# Nanobody Edits Against an NADPH-Dependent FMN Reductase

The target is an NADPH-dependent FMN reductase.

Target sequence: MSKVVLLAGSPSIQSKSSALLQRVARLLKTQGVALELFTLEDFPAEDLINARWDSPAVNEFVQIVAQSDGLVVSTPVYKAAYSGALKTVLDLLPERALENKAVLALASAGSAGHLLAVDYALQPVLTALKARHIVGAVFATDKDFTRNEDLSYQIADPILARLDAAVSQLVAHLPNPEHARIPAGELAKSVQAARISI

Starting nanobody, numbered sequentially from its first residue: QVQLQESGGGLVQAGGSLRLSCAASAAFTRPYAMGWYRQAPGKERAAAAAADFFGGRSAADSVKGRFTISRDNAKNTVYLQMNSLKPEDTAVYYCAAELSSSPDWDYWGQGTQVTVSS

Predicted complex (target, then binder):
Amino acid sequence: MSKVVLLAGSPSIQSKSSALLQRVARLLKTQGVALELFTLEDFPAEDLINARWDSPAVNEFVQIVAQSDGLVVSTPVYKAAYSGALKTVLDLLPERALENKAVLALASAGSAGHLLAVDYALQPVLTALKARHIVGAVFATDKDFTRNEDLSYQIADPILARLDAAVSQLVAHLPNPEHARIPAGELAKSVQAARISI
Amino acid sequence: QVQLQESGGGLVQAGGSLRLSCAASAAFTRPYAMGWYRQAPGKERAAAAAADFFGGRSAADSVKGRFTISRDNAKNTVYLQMNSLKPEDTAVYYCAAELSSSPDWDYWGQGTQVTVSS
Repeated sequence: MSKVVLLAGSPSIQSKSSALLQRVARLLKTQGVALELFTLEDFPAEDLINARWDSPAVNEFVQIVAQSDGLVVSTPVYKAAYSGALKTVLDLLPERALENKAVLALASAGSAGHLLAVDYALQPVLTALKARHIVGAVFATDKDFTRNEDLSYQIADPILARLDAAVSQLVAHLPNPEHARIPAGELAKSVQAARISI
Repeated sequence: QVQLQESGGGLVQAGGSLRLSCAASAAFTRPYAMGWYRQAPGKERAAAAAADFFGGRSAADSVKGRFTISRDNAKNTVYLQMNSLKPEDTAVYYCAAELSSSPDWDYWGQGTQVTVSS
């Protein structure tokens, strides 16, 4: 079974960039991909700021990444780049940590003028970590989100289609799955139906 | 195996409050979703509230505005704050967890009794 690490790089889990990651998580889950879920809250802030390589939380993350086949990272665009807090986590990964792994980046920005910021700031970091396949980034802006009453976000259909296509490409770069693959259009329908009932 | 430990049930007067908590065992990866179901006497088990790992939350219409779910990802723990309790909220409350590796993995606690007296 393929394993993918999902890392929410926003200071807040109830963020637009985390909503993109949530969609990706649901799509991967319905395809039988095992997930390892991380947020910035999984790491003591002191360990990140002080670059504590011997942090138990960092060691756990490093081991789980080492055993994974892919990484999906989400981030808000802050100051024309990915979040600084995300960088503190990525800095503690060993050399070549993403070797032989497929990588997908997800970003949310206030406006379209910042969409290339991740390409110029984050992808060099992923390349320095030796990412095997950087599947194109998915970017969304504030206009692509509507906030629901439960504080979740509804994502605009064009962005959902890009997310579905990006996940399909990511899965194509994972080890051969033990399960049949679902076309991106069919996957979108199955994710909408697969919710915990309330 | 994931084990779920529920706490916080009991007897309370109508209009009162309770807080339920449920911890998933530390030996497992972070659950994709955690939530609460309830079963009143003579009725089918029904969803009350759920929270996913990414901050998505939902609640049944019958409890919306009165019950608030929250989740502590670092502790693999979900909380249900139940306010303005009514006698019809009397039920066994079950914690449930969905693992990230399969949509078919349903793990359940043993349940905690909540009794709301009029």

Every structure and outcome below is computed by a structure prediction model; none has been tested in the laboratory.

## F54I on the starting design

F54 sits in CDR2 of the binder, where its ring rests against the target's I13, L21, Q22, A25 and L37. The edit swaps it for isoleucine, which is also greasy but smaller and not aromatic. Is F54I tolerated without loss of affinity?

No, affinity is predicted to be lost, and the starting design stays the running best. The model settles on no trustworthy placement for this design, so there are no new contacts to read. A likely reason is that isoleucine fills the space among these residues less fully than a phenyl ring.

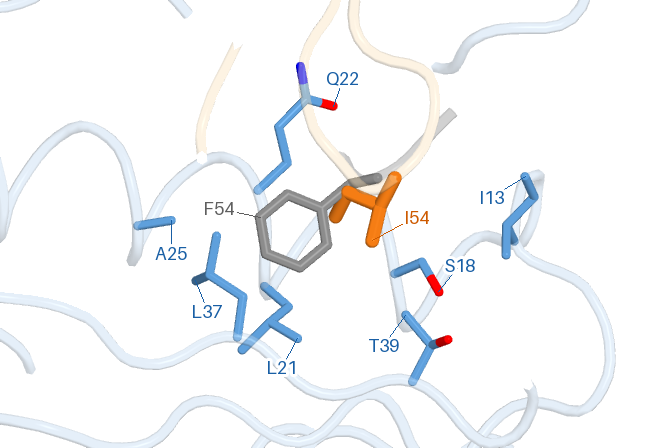
Close-up of F54I, with the old side chain in gray, the new one in orange and the target's residues, including I13, L21, Q22, A25 and L37, in blue. These views use one predicted model apiece and draw its polar contacts as dashes; a bond that most other predictions lack is treated as absent in the text.

## F53V + E98L

Two binder residues change at once. F53, in CDR2, lies against the target's L37, F38 and T39. E98, in CDR3, forms a salt bridge with the target's K29. Valine is a much smaller greasy residue, and leucine carries no charge. Will the target be bound less tightly after F53V + E98L?

Yes, much less tightly, according to the prediction, so neither edit is kept. Again the model gives no reliable pose. Losing the negative charge opposite K29 probably hurts, but F53V shrinks a contact residue at the same time, and the pair cannot be split into two verdicts.

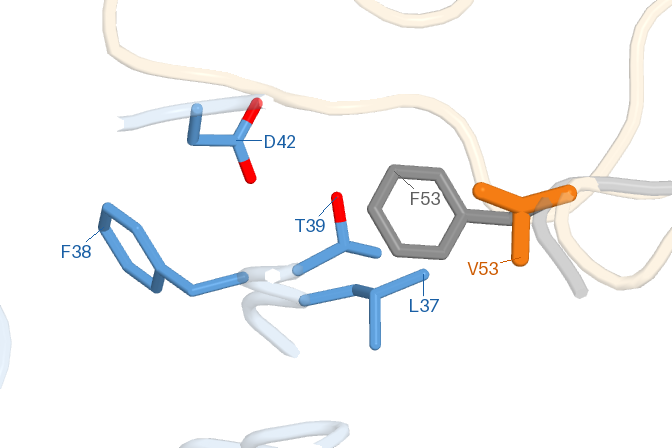
Close-up of F53V, with the target's L37, F38, T39 and D42.

## S100F

S100 is in CDR3. Its small side chain hydrogen-bonds to the backbone of the target's L35 and touches that residue. Phenylalanine gives up the hydroxyl for a large, greasy ring. For a report that needs a short answer: what is the expected effect of S100F on binding?

It is expected to enhance binding greatly, and F100 joins the running best. The ring now covers the target's L35 and L37, while the binder's backbone at 100 and 101 pairs with the backbone of L35, and that of F100 also bonds to K29. The likely gain is greasy surface meeting greasy surface. The whole pose shifts, however: F53 reaches I13 but leaves T39, and R30 loses its salt bridge with E60, so the ring may not explain everything.

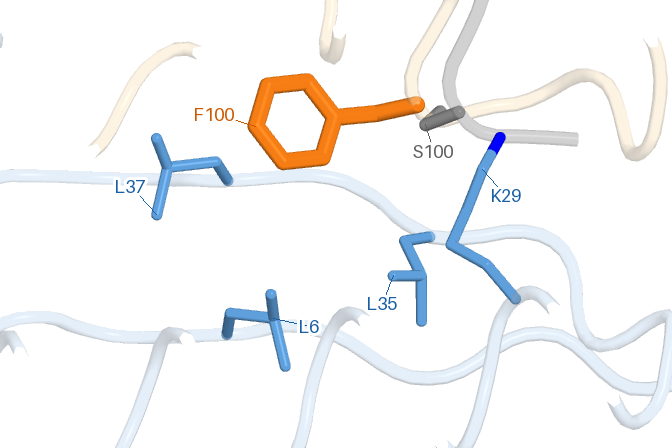
Close-up of S100F, with the target's L6, K29, L35 and L37.

## F54L + L99D

With F100 in place, F54 touches the target's I13, L21, Q22 and A25. L99, in CDR3, hydrogen-bonds to K29 through its backbone, not its side chain. One edit makes residue 54 a smaller, non-aromatic residue; the other puts a negative charge at 99. Is binding to the target worse or better with F54L + L99D?

Worse, and by a wide margin in the prediction; the running best is unchanged. No dependable pose emerges. The smaller side chain at 54 is a plausible cause, but the share due to L99D is unknown. A negative charge near K29 might even have looked helpful.

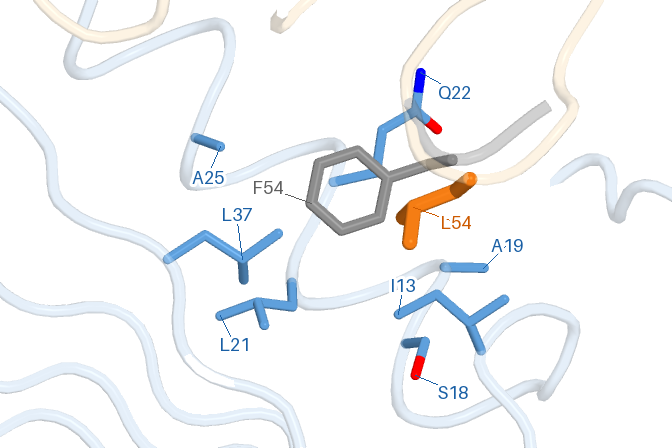
Close-up of F54L, with the target's I13, S18, A19, L21, Q22, A25 and L37.

## F54N + S102Q

F54 still sits against I13, L21, Q22 and A25 of the target, and asparagine would place a small polar group there. S102, in CDR3, hydrogen-bonds to K29 through its backbone, and glutamine lengthens its side chain. Determine whether the F54N + S102Q variant retains, exceeds, or falls short of the binding of the running best.

It falls far short of it, by prediction, and both edits are dropped. The model finds no convincing pose. Asparagine is a poor match for the greasy I13 and L21, which probably contributes, though S102Q has not been tested apart from it.

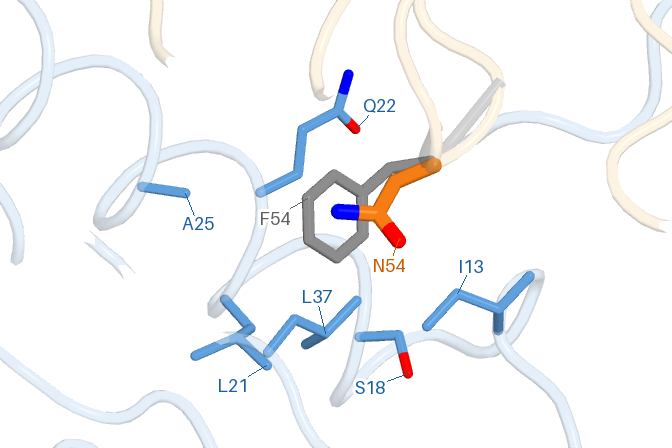
Close-up of F54N, the variant laid onto the earlier design's pose, with the target's I13, S18, L21, Q22, A25 and L37.

## F54W + G55S

Here F54 becomes tryptophan, which is aromatic but bulkier. Its CDR2 neighbor G55, which only brushes the target's Q14, D150 and S152, becomes serine. Is F54W + G55S tolerated without loss of affinity?

No, a large loss of affinity is predicted, and the running best keeps F54 and G55. Once more no pose can be trusted. Both edits add bulk to the same stretch of loop, so crowding is a reasonable guess, but which residue is to blame stays open.

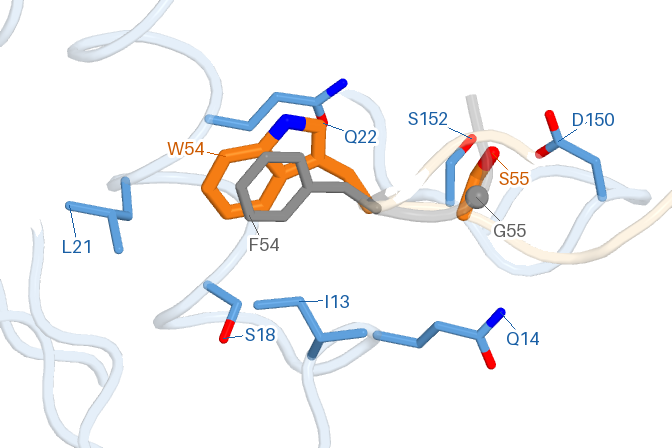
Close-up of F54W + G55S, with the target's I13, Q14, S18, L21, Q22, D150 and S152.

## G56N + A96W

G56, in CDR2, has no side chain and only grazes the target's Q22. A96, at the start of CDR3, makes no lasting contact with the target. The edits add a polar side chain at 56 and a large aromatic one at 96. Will the target be bound less tightly after G56N + A96W?

No, more tightly, the model predicts, and both edits are carried forward. N56 lightly touches Q22, S152 and I198, while W96 still has no steady contact. The pose shifts as well: Y32 now hydrogen-bonds to Q22, F54 meets S18 and P103 meets K29, while R57 leaves D150 and S102 loses its bond to K29. A polar side chain suits the neighborhood of Q22 and S152, but the credit cannot be divided.

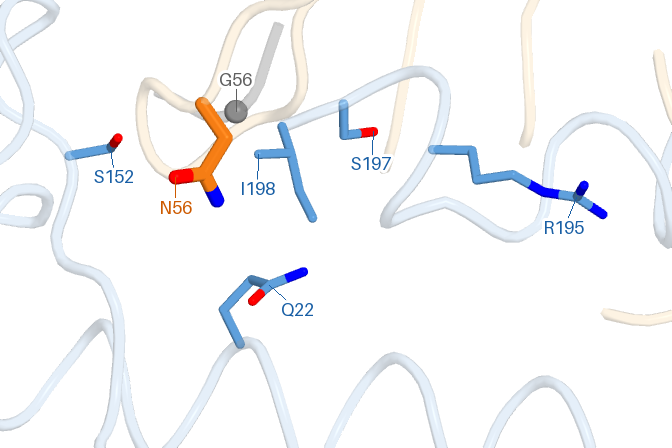
Close-up of G56N, with the target's Q22, S152, R195, S197 and I198.

## Y32L + N56G

Y32, in CDR1, hydrogen-bonds to the target's Q22 and lies against K29. Leucine removes both its ring and its hydroxyl. The second edit returns N56 to glycine. A short answer is wanted again: what is the expected effect of Y32L + N56G on binding?

It is expected to diminish binding, so Y32 and N56 remain. L32 touches R26 and K29 but has no bond to Q22. G56 no longer reaches S152. R57 regains D150, now with a salt bridge, yet this does not rescue the design. The missing aromatic ring beside two positively charged residues may matter, but the reversal at 56 could weigh just as much.

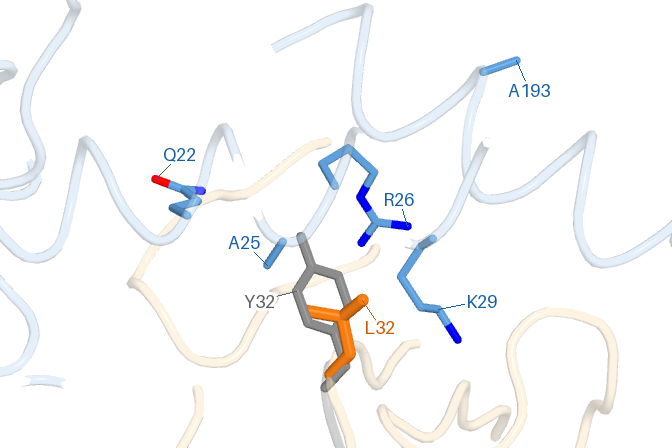
Close-up of Y32L, with the target's Q22, A25, R26, K29 and A193.

## F54I beside F100, N56 and W96

Isoleucine returns to position 54, now in a changed setting. F54 here touches the target's I13, S18 and Q22. Is binding to the target worse or better with F54I?

Worse, with a large predicted drop, and F54 stays. This time there is a pose to inspect, and I54 keeps all three contacts and adds A19. Elsewhere P103 loses K29, while F53, N56 and W96 each gain a neighbor. The contact list therefore does not explain the size of the drop. The smaller, non-aromatic side chain remains the likeliest cause.

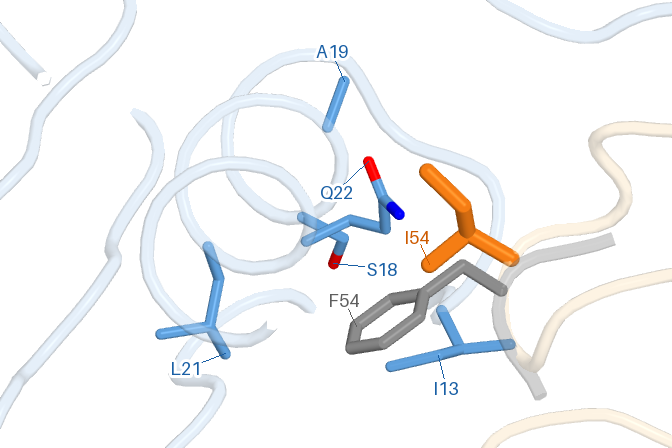
Close-up of F54I, with the target's I13, S18, A19, L21 and Q22.

## F54L alone

Leucine now replaces F54 with no second edit. The old ring's contacts are again the target's I13, S18 and Q22. Determine whether the F54L variant retains, exceeds, or falls short of the binding of the running best.

It is predicted to fall short of it, and F54 is kept. L54 touches the same three residues, but Y32 loses its hydrogen bond to Q22 and F53 moves off I13 onto Q22. As with isoleucine, the probable reason is that a smaller, non-aromatic side chain is a weaker filler here.

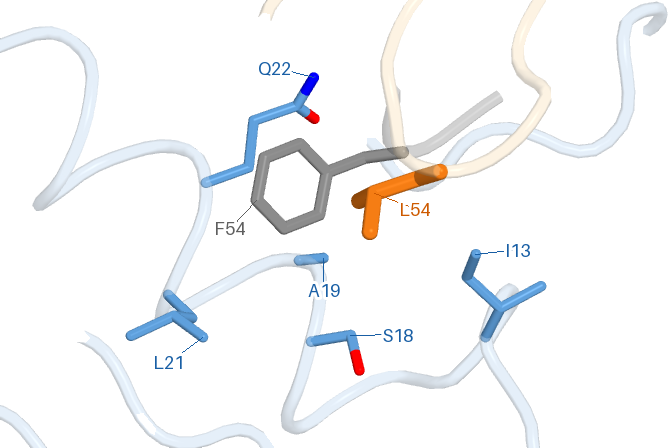
Close-up of F54L, with the target's I13, S18, A19, L21 and Q22.

## R30I + S58D

R30, in CDR1, forms a salt bridge with the target's D42. S58, at the far end of CDR2, touches I198. Isoleucine removes the positive charge at 30, and aspartate adds a negative one at 58. Is R30I + S58D tolerated without loss of affinity?

No, some affinity is predicted to be lost, and neither edit is adopted. I30 only skims L37, and the salt bridge is gone. D58 moves to I196 and gains a hydrogen bond to the backbone of S197. Since 58 gains a bond while 30 loses one, the lost charge pair is the more likely culprit, though the two were not tried separately.

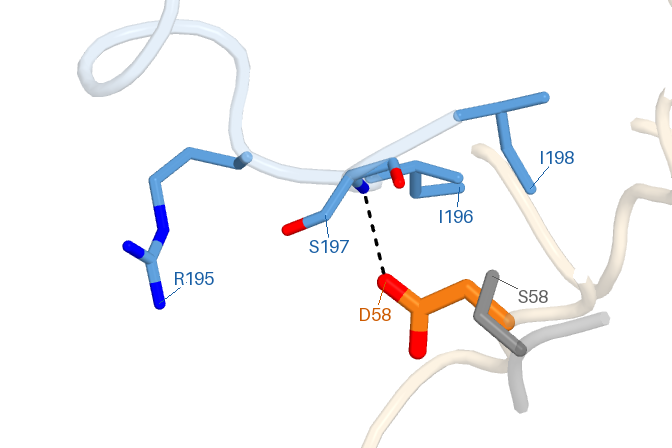
Close-up of S58D, with the target's R195, I196, S197 and I198.

## Y32V + F100Y

Y32 still bonds to Q22 and touches K29. F100 covers the target's L6, L35 and L37, and its backbone pairs with that of L35. Valine is small and has no ring; tyrosine keeps the ring at 100 but adds a hydroxyl. Will the target be bound less tightly after Y32V + F100Y?

Yes, far less tightly in the prediction, and the running best stands. There is no reliable pose to study. A polar hydroxyl among three leucines may be unwelcome, and valine cannot replace an aromatic ring, but the two effects are not separated.

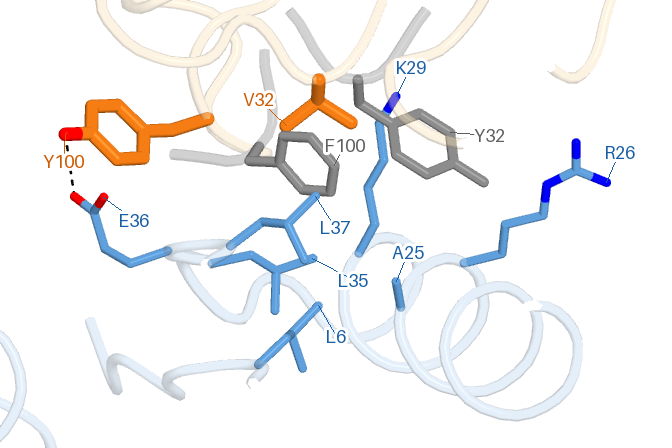
Close-up of Y32V + F100Y, with the target's L6, A25, R26, K29, L35, E36 and L37.

## P103G

P103, late in CDR3, touches the target's M1, K29, G32, V33 and A34. Glycine has no side chain to offer them. What, in brief, is the expected effect of P103G on binding?

It is expected to diminish binding, and P103 stays. G103 has no steady contact with the target. The simplest reading is that the lost greasy side chain leaves this patch uncovered.

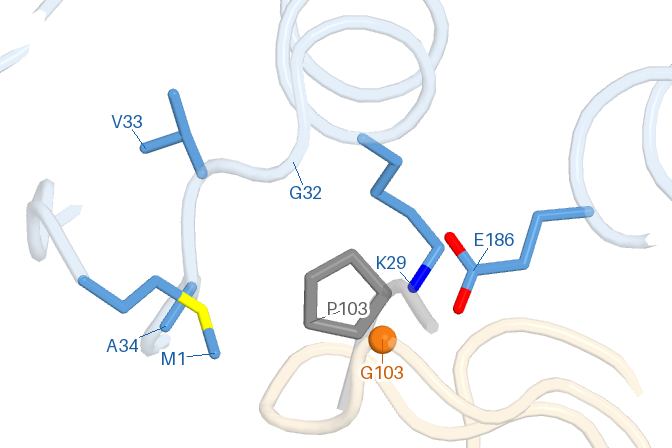
Close-up of P103G, with the target's M1, K29, G32, V33, A34 and E186.

## Y32F + W105E

Phenylalanine at 32 keeps the ring but drops the hydroxyl that bonds to the target's Q22. W105, in CDR3, has no steady contact with the target, and glutamate replaces it with a smaller, charged residue. Is binding to the target worse or better with Y32F + W105E?

Better, by prediction, and both edits enter the running best. F32 lies against R26 and K29, while E105 still makes no steady contact. The bond to Q22 is evidently dispensable in this pairing, perhaps because the ring does most of the work at 32. The contacts do not show what E105 adds.

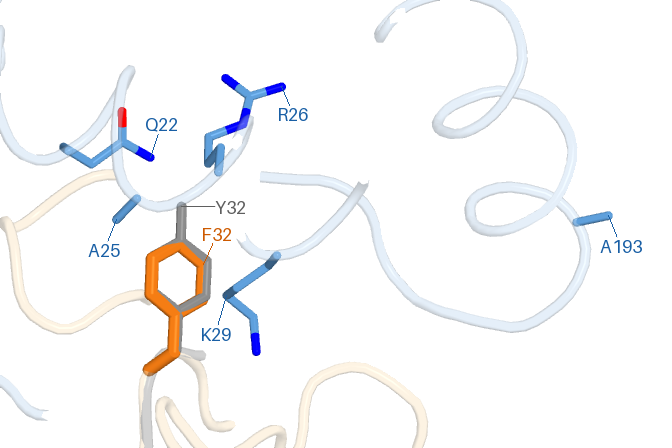
Close-up of Y32F, with the target's Q22, A25, R26, K29 and A193.

## L99P + P103M

L99 bonds to K29 through its backbone, and P103 covers M1, K29, G32, V33 and A34 of the target. The edits place proline at 99 and a longer, flexible greasy chain at 103. Determine whether the L99P + P103M variant retains, exceeds, or falls short of the binding of the running best.

It falls far short of it in the model, so L99 and P103 are retained. P99 keeps the backbone bond to K29, but M103 touches only M1. F100 leaves L6, and the backbone pairing of 100 and 101 with L35 disappears. Those losses probably account for much of the drop, without showing which edit causes them.

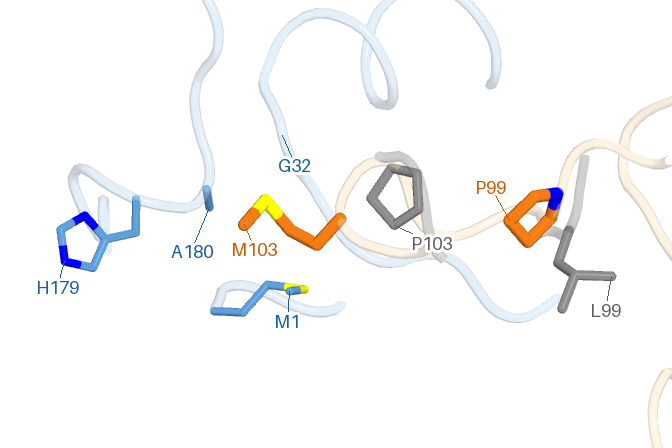
Close-up of L99P + P103M, the old binder laid onto the new pose, with the target's M1, G32, H179 and A180.

## S102T

S102 now only grazes the target's K29. Threonine keeps the hydroxyl and adds one methyl group. Is S102T tolerated without loss of affinity?

Yes, it is predicted to be tolerated with affinity about unchanged; with no gain, S102 is kept. T102 grazes K29 just as serine does. A small change at the edge of the contact would be expected to matter little.

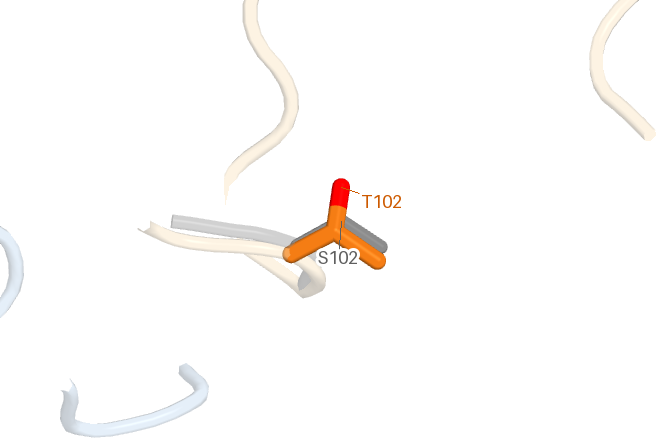
Close-up of S102T, where no target residue is close enough to be drawn.

## F54Y

F54 touches the target's I13, S18, L21 and Q22. Tyrosine has nearly the same shape, plus a hydroxyl. Will the target be bound less tightly after F54Y?

Yes, much less tightly, the model predicts, and F54 remains. Y54 keeps I13, S18 and Q22 but loses L21. The added polar group probably sits badly in a largely greasy site.

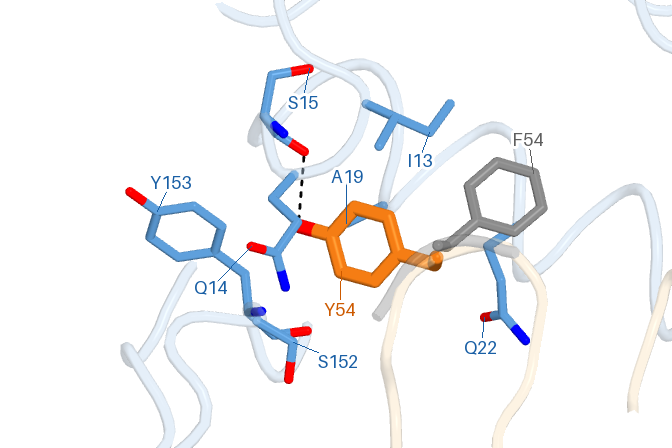
Close-up of F54Y, with the target's I13, Q14, S15, A19, Q22, S152 and Y153.

## The final design

The overall best is the design carrying S100F + G56N + A96W + Y32F + W105E, predicted to bind far better than the start.

Final sequence: QVQLQESGGGLVQAGGSLRLSCAASAAFTRPFAMGWYRQAPGKERAAAAAADFFGNRSAADSVKGRFTISRDNAKNTVYLQMNSLKPEDTAVYYCWAELFSSPDEDYWGQGTQVTVSS

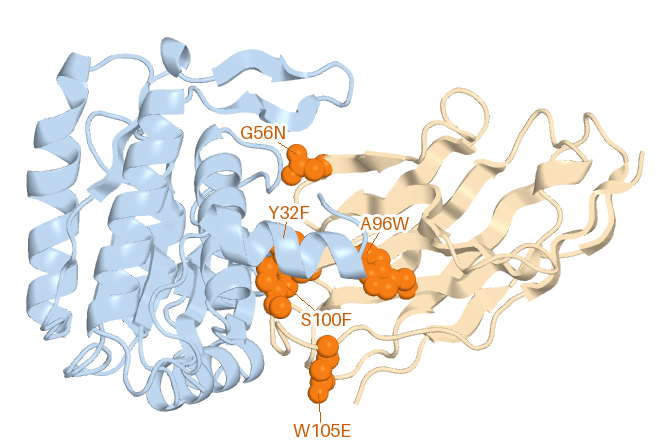
The whole final complex, with the target in pale blue, the binder in pale orange and the side chains that differ from the start as orange spheres.

## What this target wants from a binder

The predictions favor a greasy, aromatic core with charged partners around it. Position 54 is the clearest case: it wants phenylalanine, facing the target's I13, S18, L21 and Q22. Isoleucine, leucine and tyrosine each lose on their own, and asparagine and tryptophan lose in pairs. Similar contacts do not guarantee similar predicted binding there.

Position 100 wants a large greasy ring over L6, L35 and L37; serine is much weaker, and tyrosine fails, though only alongside Y32V. Position 32 appears to want an aromatic ring near R26 and K29, with no need for a hydroxyl, but every edit there came with another. Position 103 favors proline over glycine against M1, V33 and A34.

Around this core, charges should match: R30 faces D42, and E98 faces K29. Removing either charge coincides with a loss, each time in a pair. N56, which hydrogen-bonds to S152 in the final model, suits a polar side chain, again without a solo test. Position 102 accepts serine or threonine equally.

What to avoid, then, is shrinking or adding polarity at 54, stripping the side chain from 103, and discarding the charges at 30 and 98 without a replacement.